User: How can a nanobody grip a site made of strand backbone, small polar side chains and scattered hydrophobic ones, where each hydrogen bond must compete with water? The target is a DUF3889 domain-containing protein from Bacillota.

Target sequence: MLHMFNDVITFPPMKQGRTLVKTYNTYPNAIKQVSASLAGIDYGFSEEQGMFFRSETEVSSTVLTPYQFQISVTFGFRSRQFDKPTDAHIKYNVIAEFR

Starting nanobody: EVQLVESGGGLVQAGGSLRLFCAASGFTLSNTWVAWLRQAPGKRREWVALIVRRGNTEYADSVKDRFTISRDNAKNTVSLQMNSLKPEDTAIYFCARLQDGDDVLWGQGTQVTVSS

Modelled complex:
């Protein structure tokens, strides 16, 4: 049986990259496999602060038990002088196959 | 502040028994999913047993009927009774708290070694 859904992880305003995670419980459905993929990125900067010169986004999944999996999102960017970055919303798609 | 601490590991002969304990501090285990996982040298960490909020239990096929997970709410602990131990059971055993949305809280692990 396949279950497909979208979810989002929101990063607070920050000046360096970090990893945030979300854990999912599927009990009583036993996990066969899980995959996750990047579906969308929403962040921005004020026009006065100029532009960033590098952005990095990674989405991955890990099955922890037959009934729990975790989605990890690493997001970051490099900028010379950004003092007031906005929140970043990283949307991903999950495909979970159950036994 | 919150943590899990495993204990009860050691050296045991094949066919023997051990009981592992996972003690929680800073939170109560009665409203959580708790799992035991193990990692043998050179292998991936693998799931062993799970106890859910309401007390239902699940086991990996390799340990079913030999291992029993249980919760003691009065002591705020989860335990793993391991019977009929085999050399293949040699590993570091970890307990973990699993909650929707949050990262997993891991204990430090306790070594179990089963000699032939």
């Amino acid at each position: 049986m396949l279950h497909m859904f979208n979810d989002v992880i929101t990063f607070p305003p920050m000046k360096q990259g970090r990893t945030l995670v979300k854990t999912y419980n599927t009990y009583p459905n036993a996990i066969k496999q899980v995959s996750a993929s990047l579906a969308g990125i929403d962040y921005g900067f004020s026009e006065e602060q100029g532009m960033f010169f590098r952005s990095e986004t990674e989405v991955s999944s890990t099955v922890l038990t037959p009934y729990q999996f975790q989605i990890s999102v690493t997001f970051g960017f490099r900028s010379r002088q950004f003092d007031k970055p906005t929140d970043a919303h990283i949307k991903y798609n999950v495909i979970a196959e159950f036994r | 502040e919150v943590q899990l601490v495993e204990s009860g590991g050691g050296l045991v002969q094949a066919g023997g028994s051990l009981r592992l304990f996972c003690a929680a501090s800073g939170f109560t285990l009665s409203n959580t999913w708790v799992a035991w996982l193990r990692q043998a040298p050179g292998k991936r960490r693998e799931w062993v047993a799970l106890i859910v909020r309401r007390g239902n239990t699940e086991y990996a096929d390799s340990v079913k009927d030999r291992f029993t997970i249980s919760r003691d709410n009065a002591k705020n602990t989860v335990s793993l009774q391991m019977n009929s131990l085999k050399p293949e059971d040699t590993a570091i055993y970890f307990c973990a708290r699993l909650q929707d949305g949050d990262d997993v809280l891991w204990g430090q692990g306790t070594q179990v070694t089963v000699s032939s």

Model: The starting model combines hydrogen bonds with nonpolar contact. In CDR3, binder D100, G101 and D102 bond along target T23 and N25, largely through backbone, while binder L98 meets target Q68. Binder W33 lies against target N25, and binder W47, L50, V52 and E58 together cover target Y27, T65, P66 and Y67.

All structures and outcomes here are computed rather than measured, with each ranking reflecting how a predicted interface is rated. Numbering is sequential along each chain and follows no antibody scheme.

User: What do the binder edits E58D and D103P do?

Model: The variant ranks far lower, so the start remains the incumbent, the best design so far. Binder E58 hydrogen-bonds to target Y27 and Y67, and binder D103 to target Q70. With one shortened and the other made proline, the nanobody has no reliable placement, and neither edit can be singled out.

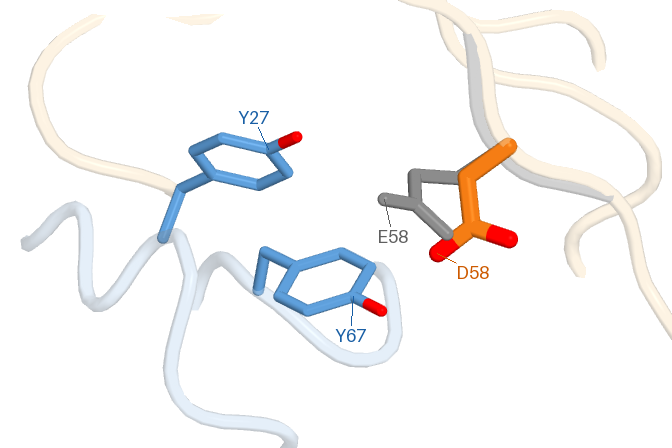
E58D overlaid on the earlier pose near target Y27 and Y67, with the old side chain gray, the new one orange and target residues blue. Throughout, dashed lines are the polar contacts of just the one model drawn; the text follows the consensus of the predictions, so the two can differ.

User: What about W33Y, E58D and D100H?

Model: This ranks higher and becomes the incumbent. Binder Y33 adds a hydrogen bond to target N25, while binder H100 keeps the bond to that residue's backbone and gains contact with target Y24. The shorter D58 reaches target Y67 but no longer Y27. Binder D102 gains a backbone bond to target T23, which V104 now touches, and D103 loses its bond to target Q70. The gains plausibly outweigh the losses.

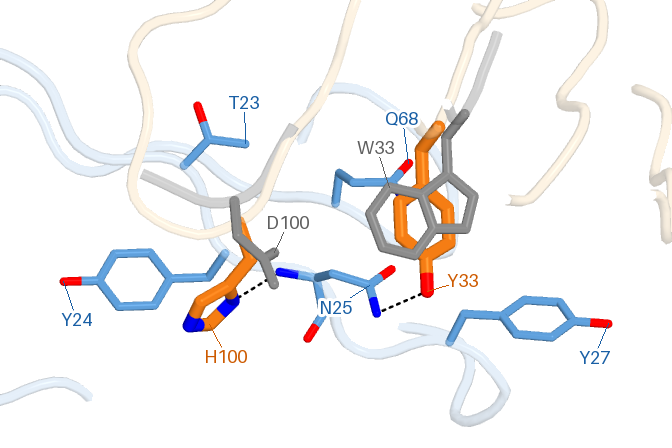
W33Y and D100H beside target T23, Y24 and N25.

User: How do D103I and V104F fare?

Model: They rank far lower. In the incumbent, these CDR3 positions rest against target V21 and T23, but the variant cannot be placed with confidence. The added hydrophobic bulk may fit poorly against the strand.

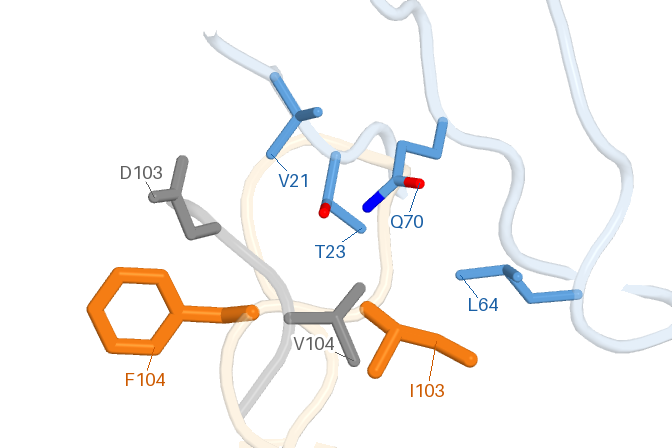
D103I and V104F overlaid on the earlier pose, near target V21 and T23.

User: And D102H with V104P?

Model: The pair ranks higher, and both edits carry forward. Binder H102 retains the bonds to target T23, which use the binder's backbone and so can survive a side-chain swap. Proline moves position 104's contact from target T23 to V21, a suitable nonpolar partner, and may also steady the loop.

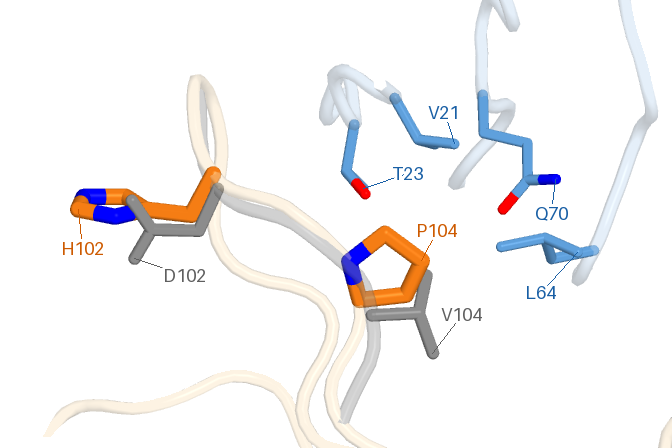
D102H and V104P with target V21, T23 and L64.

User: What happens with R53P and D103P?

Model: The variant ranks higher and takes over as incumbent. Contacts don't explain why: binder position 53, in CDR2, has no lasting partner either way, position 103 still only grazes target V21 and T23, and binder L98 loses a contact with target L64. Loop stiffening is one possibility. D103P, like E58D, is evidently acceptable in different company.

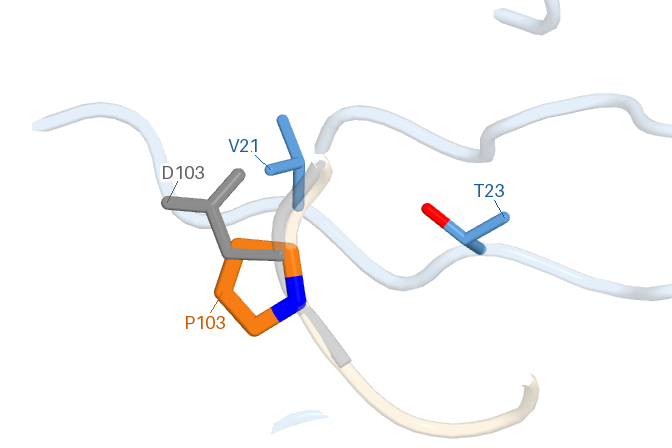
D103P beside target V21 and T23.

User: What do Y33N and L50T give?

Model: A far lower rank, and a different binding arrangement. Binder position 33 leaves target N25 and Y27 to skim V21 and S72, while position 50 trades target Y67 for a hydrogen bond to Q70. Small polar side chains may offer too little surface to hold the target's tyrosines.

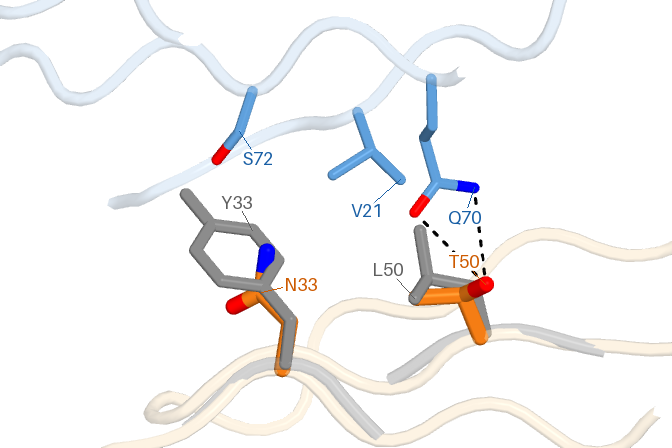
Y33N and L50T near target V21, Q70 and S72, with the old binder overlaid on the new pose.

User: How about L50F, N56P and G101A?

Model: That ranks lower. Binder F50 adds target P66 to its Y67 contact, P56 settles against target Y27, and A101 keeps the backbone bond to target T23. However, binder D58 loses target Y67 and binder Y33 loses target Y27, so the new contacts may displace more useful ones.

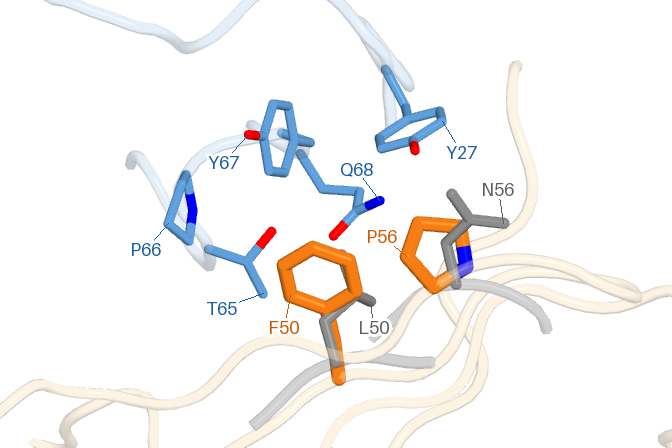
L50F and N56P with target Y27, P66 and Y67.

User: Suppose the edits are L50R, V52T and H102R?

Model: The design ranks far lower, with no dependable docking. Binder L50 and V52 give target Y67 and Y27 nonpolar surfaces to lean on, and charged or polar replacements probably suit those rings less well. H102R could also contribute.

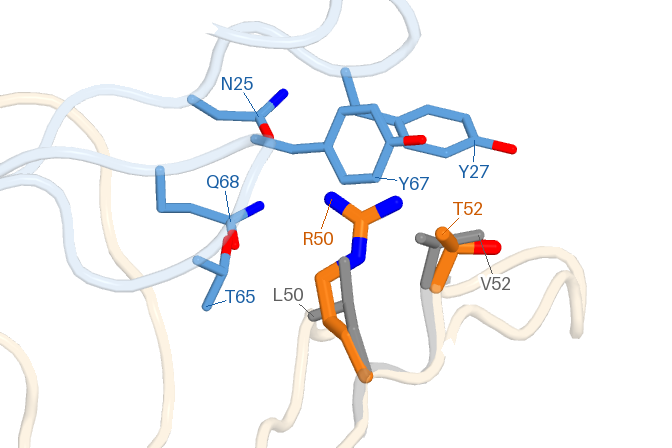
L50R and V52T overlaid on the earlier pose, near target Y27 and Y67.

User: Where do L98I and G101D land?

Model: About level with the incumbent, which stays. Binder I98 keeps target Q68 and adds T23. Binder D101 preserves its backbone bond and forms a salt bridge with target K22, but also sits near the negative target D7. Attraction and repulsion may offset each other.

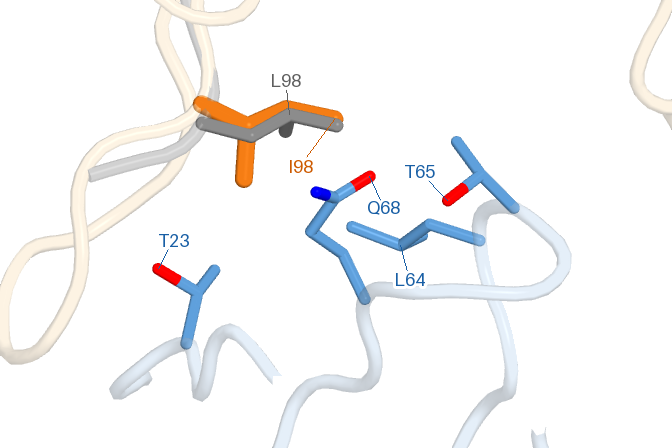
L98I beside target T23 and Q68.

User: What of H100D and P104V?

Model: They rank far lower, and the complex is uncertain. The edits remove the histidine that meets target Y24 and the proline that, in the incumbent, meets target V21 and L64. Both restore starting residues, which suggests that a residue's value depends on the loop around it.

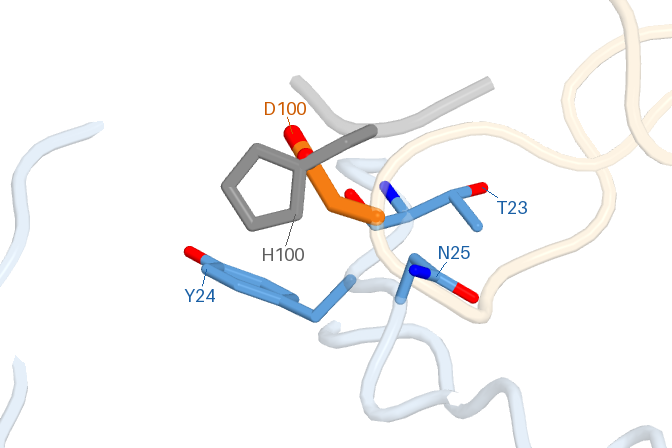
H100D overlaid on the earlier pose, near target T23, Y24 and N25.

User: And L50T, D58E and G101V together?

Model: This variant ranks far lower, and the nanobody shifts. Binder T50 and E58 leave target Y67 and bond to target Q68, with E58 also bonding to target N25. The backbone at binder 101 pairs with target V21 instead of T23, and binder Y33 loses its bond to target N25. New hydrogen bonds apparently do not make up for the slipped alignment.

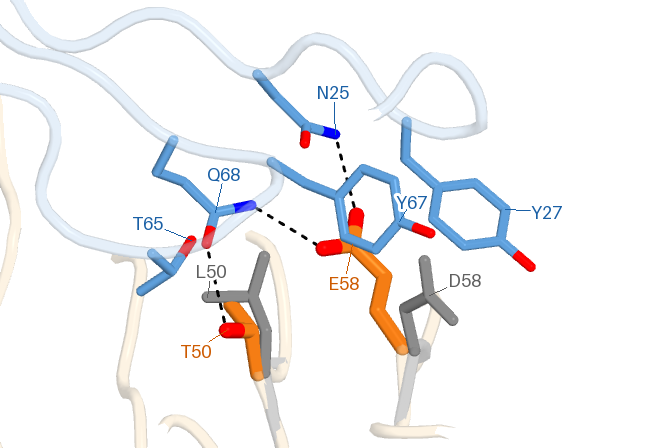
D58E and L50T near target N25, Y67 and Q68, with the old binder overlaid on the new pose.

User: How does L50F do with P104S?

Model: It ranks far lower, without a trustworthy placement. Phenylalanine may crowd target Y67 where leucine fits, while serine gives up proline's rigidity and its nonpolar surface against target V21 and L64. Either could be responsible.

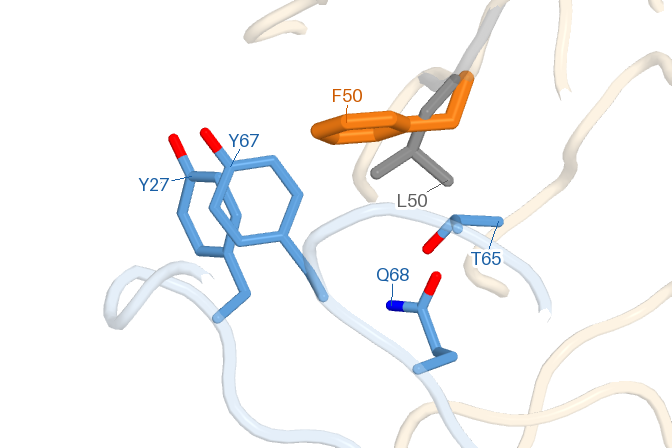
L50F overlaid on the earlier pose, near target Y27 and Y67.

User: What follows from Y33H and D58S?

Model: The rank is far lower, and the model settles on no clear arrangement. Binder Y33 and D58 hydrogen-bond to target N25 and Y67 respectively. Histidine and serine can also form such bonds, but both are shorter and may not reach.

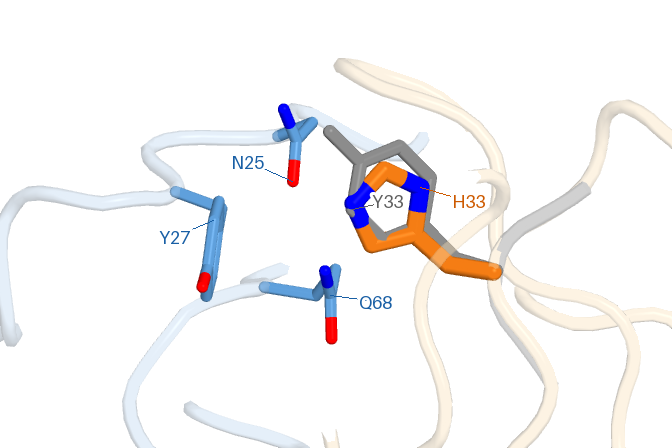
Y33H overlaid on the earlier pose, near target N25 and Y27.

User: What about N56M and Q99E?

Model: The ranking is essentially unchanged, and neither edit is kept. Binder M56 makes fuller contact with target Y27, while E99, like the glutamine, only brushes target T23. Binder L98 gains target L64, but D58 loses target Y67, so the exchange may be an even one.

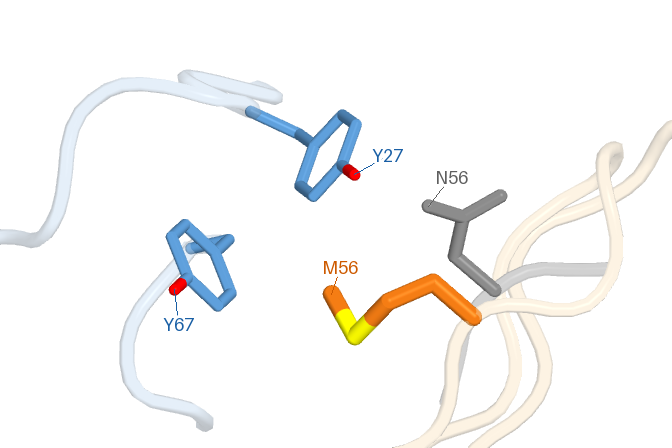
N56M beside target Y27 and Y67.

User: How do Y33F and L98N compare?

Model: They rank far lower. Lacking the hydroxyl, binder F33 still touches target N25 but loses the hydrogen bond, along with its contact to target Y27. Binder N98 gains a bond to target Q68, while P104 loses target V21. The hydroxyl may matter, though the cost of stripping water from asparagine could too.

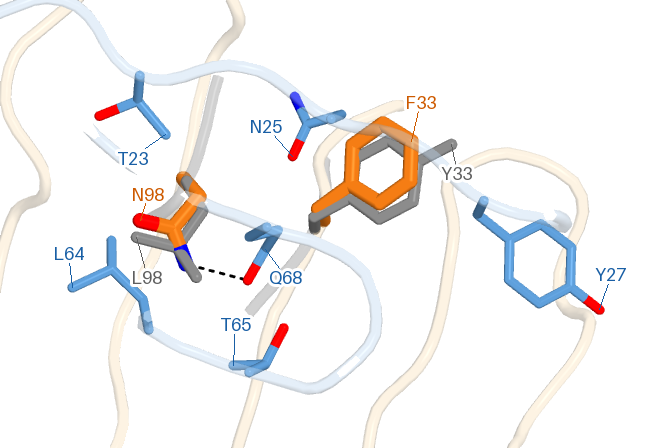
Y33F and L98N with target N25, Y27 and Q68.

User: And Y33K with L98S?

Model: That pair ranks far lower, leaving the nanobody's position unresolved. Lysine lacks the flat ring that lies against target N25 and Y27, and serine probably covers target Q68 less well than leucine does.

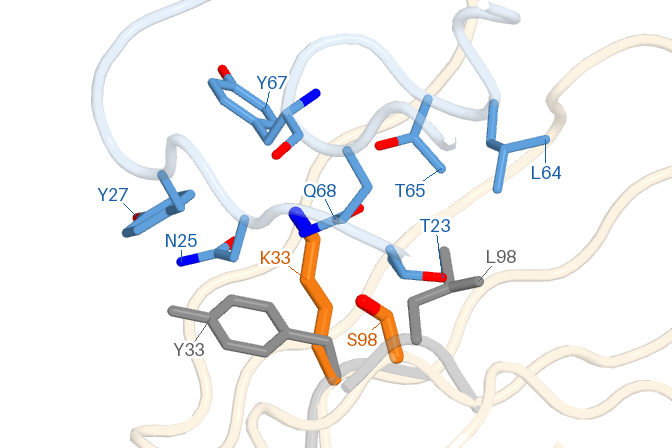
Y33K and L98S overlaid on the earlier pose, near target N25, Y27 and Q68.

User: What if Y33K comes with G101N and H102K?

Model: This also ranks far lower, with no reliable complex. Binder positions 101 and 102 bond to target T23 through backbone and accept some other side chains, so losing the tyrosine is a reasonable suspect, although it is not isolated.

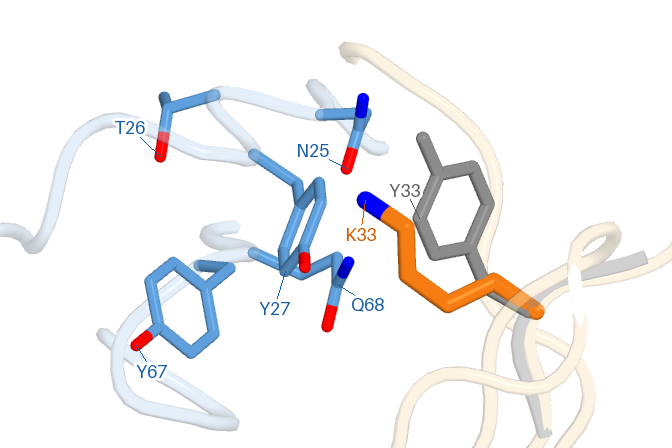
Y33K overlaid on the earlier pose, near target N25, T26 and Y27.

User: What do V52I, D58N and L98I do?

Model: They rank far lower, conservative as they look, and the docking is uncertain. L98I also appears in a variant that ranks level, which points tentatively to extra bulk beside target Y27 or a neutral partner for the hydroxyl of target Y67.

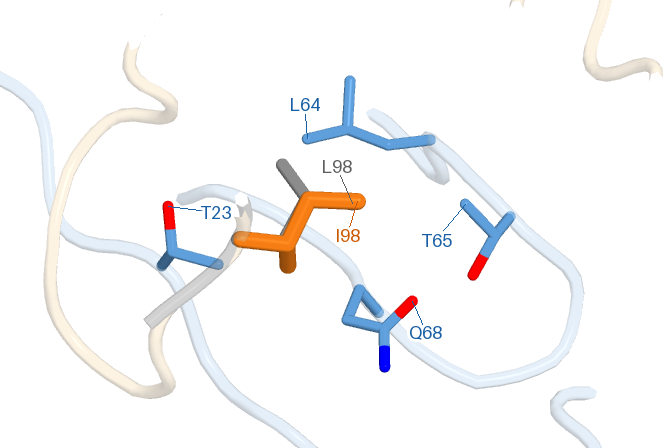
L98I overlaid on the earlier pose, near target T23 and Q68.

User: How about D58Y, H102T and P104H?

Model: The variant ranks far lower and finds no convincing placement. Larger rings replace the aspartate bonded to target Y67 and the proline against target V21 and L64. Crowding is plausible, but there are no dependable new contacts to confirm it.

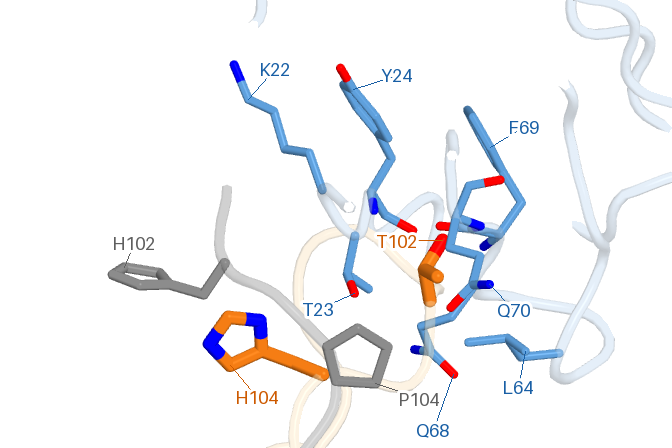
H102T and P104H overlaid on the earlier pose, near target K22, T23 and L64.

User: Which design ranks highest overall?

Model: The incumbent carrying W33Y, R53P, E58D, D100H, D102H, D103P and V104P. It ranks far higher than the start, and its interface is predicted with confidence.

Its sequence is: EVQLVESGGGLVQAGGSLRLFCAASGFTLSNTYVAWLRQAPGKRREWVALIVPRGNTDYADSVKDRFTISRDNAKNTVSLQMNSLKPEDTAIYFCARLQHGHPPLWGQGTQVTVSS

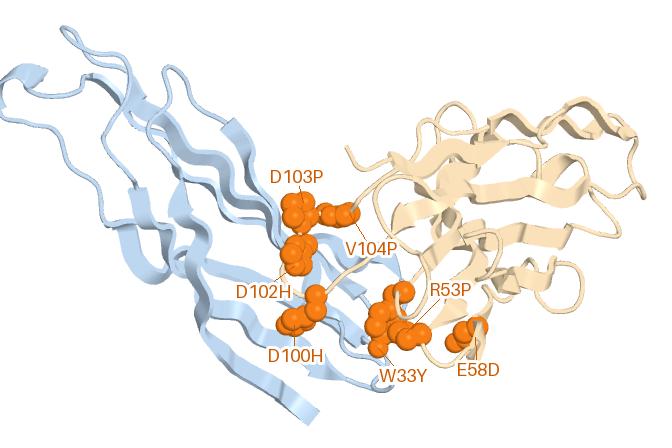
The whole final complex, with the target pale blue, the binder pale orange and side chains that differ from the start as orange spheres.

User: What does this target want from a binder?

Model: The predictions favor a CDR3 that pairs its backbone with target T23 through binder positions 101 and 102. On either side, they favor histidine at binder 100, reaching target Y24 and the N25 backbone, and compact proline at binder 104, against target V21 and L64. An aliphatic residue at binder 98 covers target Q68.

Around the target's loops, the favored set is tyrosine at binder 33, offering a hydrogen bond to target N25 and contact with Y27, and modest hydrophobic residues, L50 and V52, against target Y67 and Y27. Binder D58 supplies a short acidic partner for target Y67. Framework W47 covers target T65 and P66, though no edit tests it.

The predictions argue against replacing binder Y33, making position 50 polar or bulkier, or putting large rings or serine at 104. Since every variant combines edits, these preferences are inferences. Across them, an added contact seems to be worth little when it costs the strand pairing or the hold on target Y27 and Y67.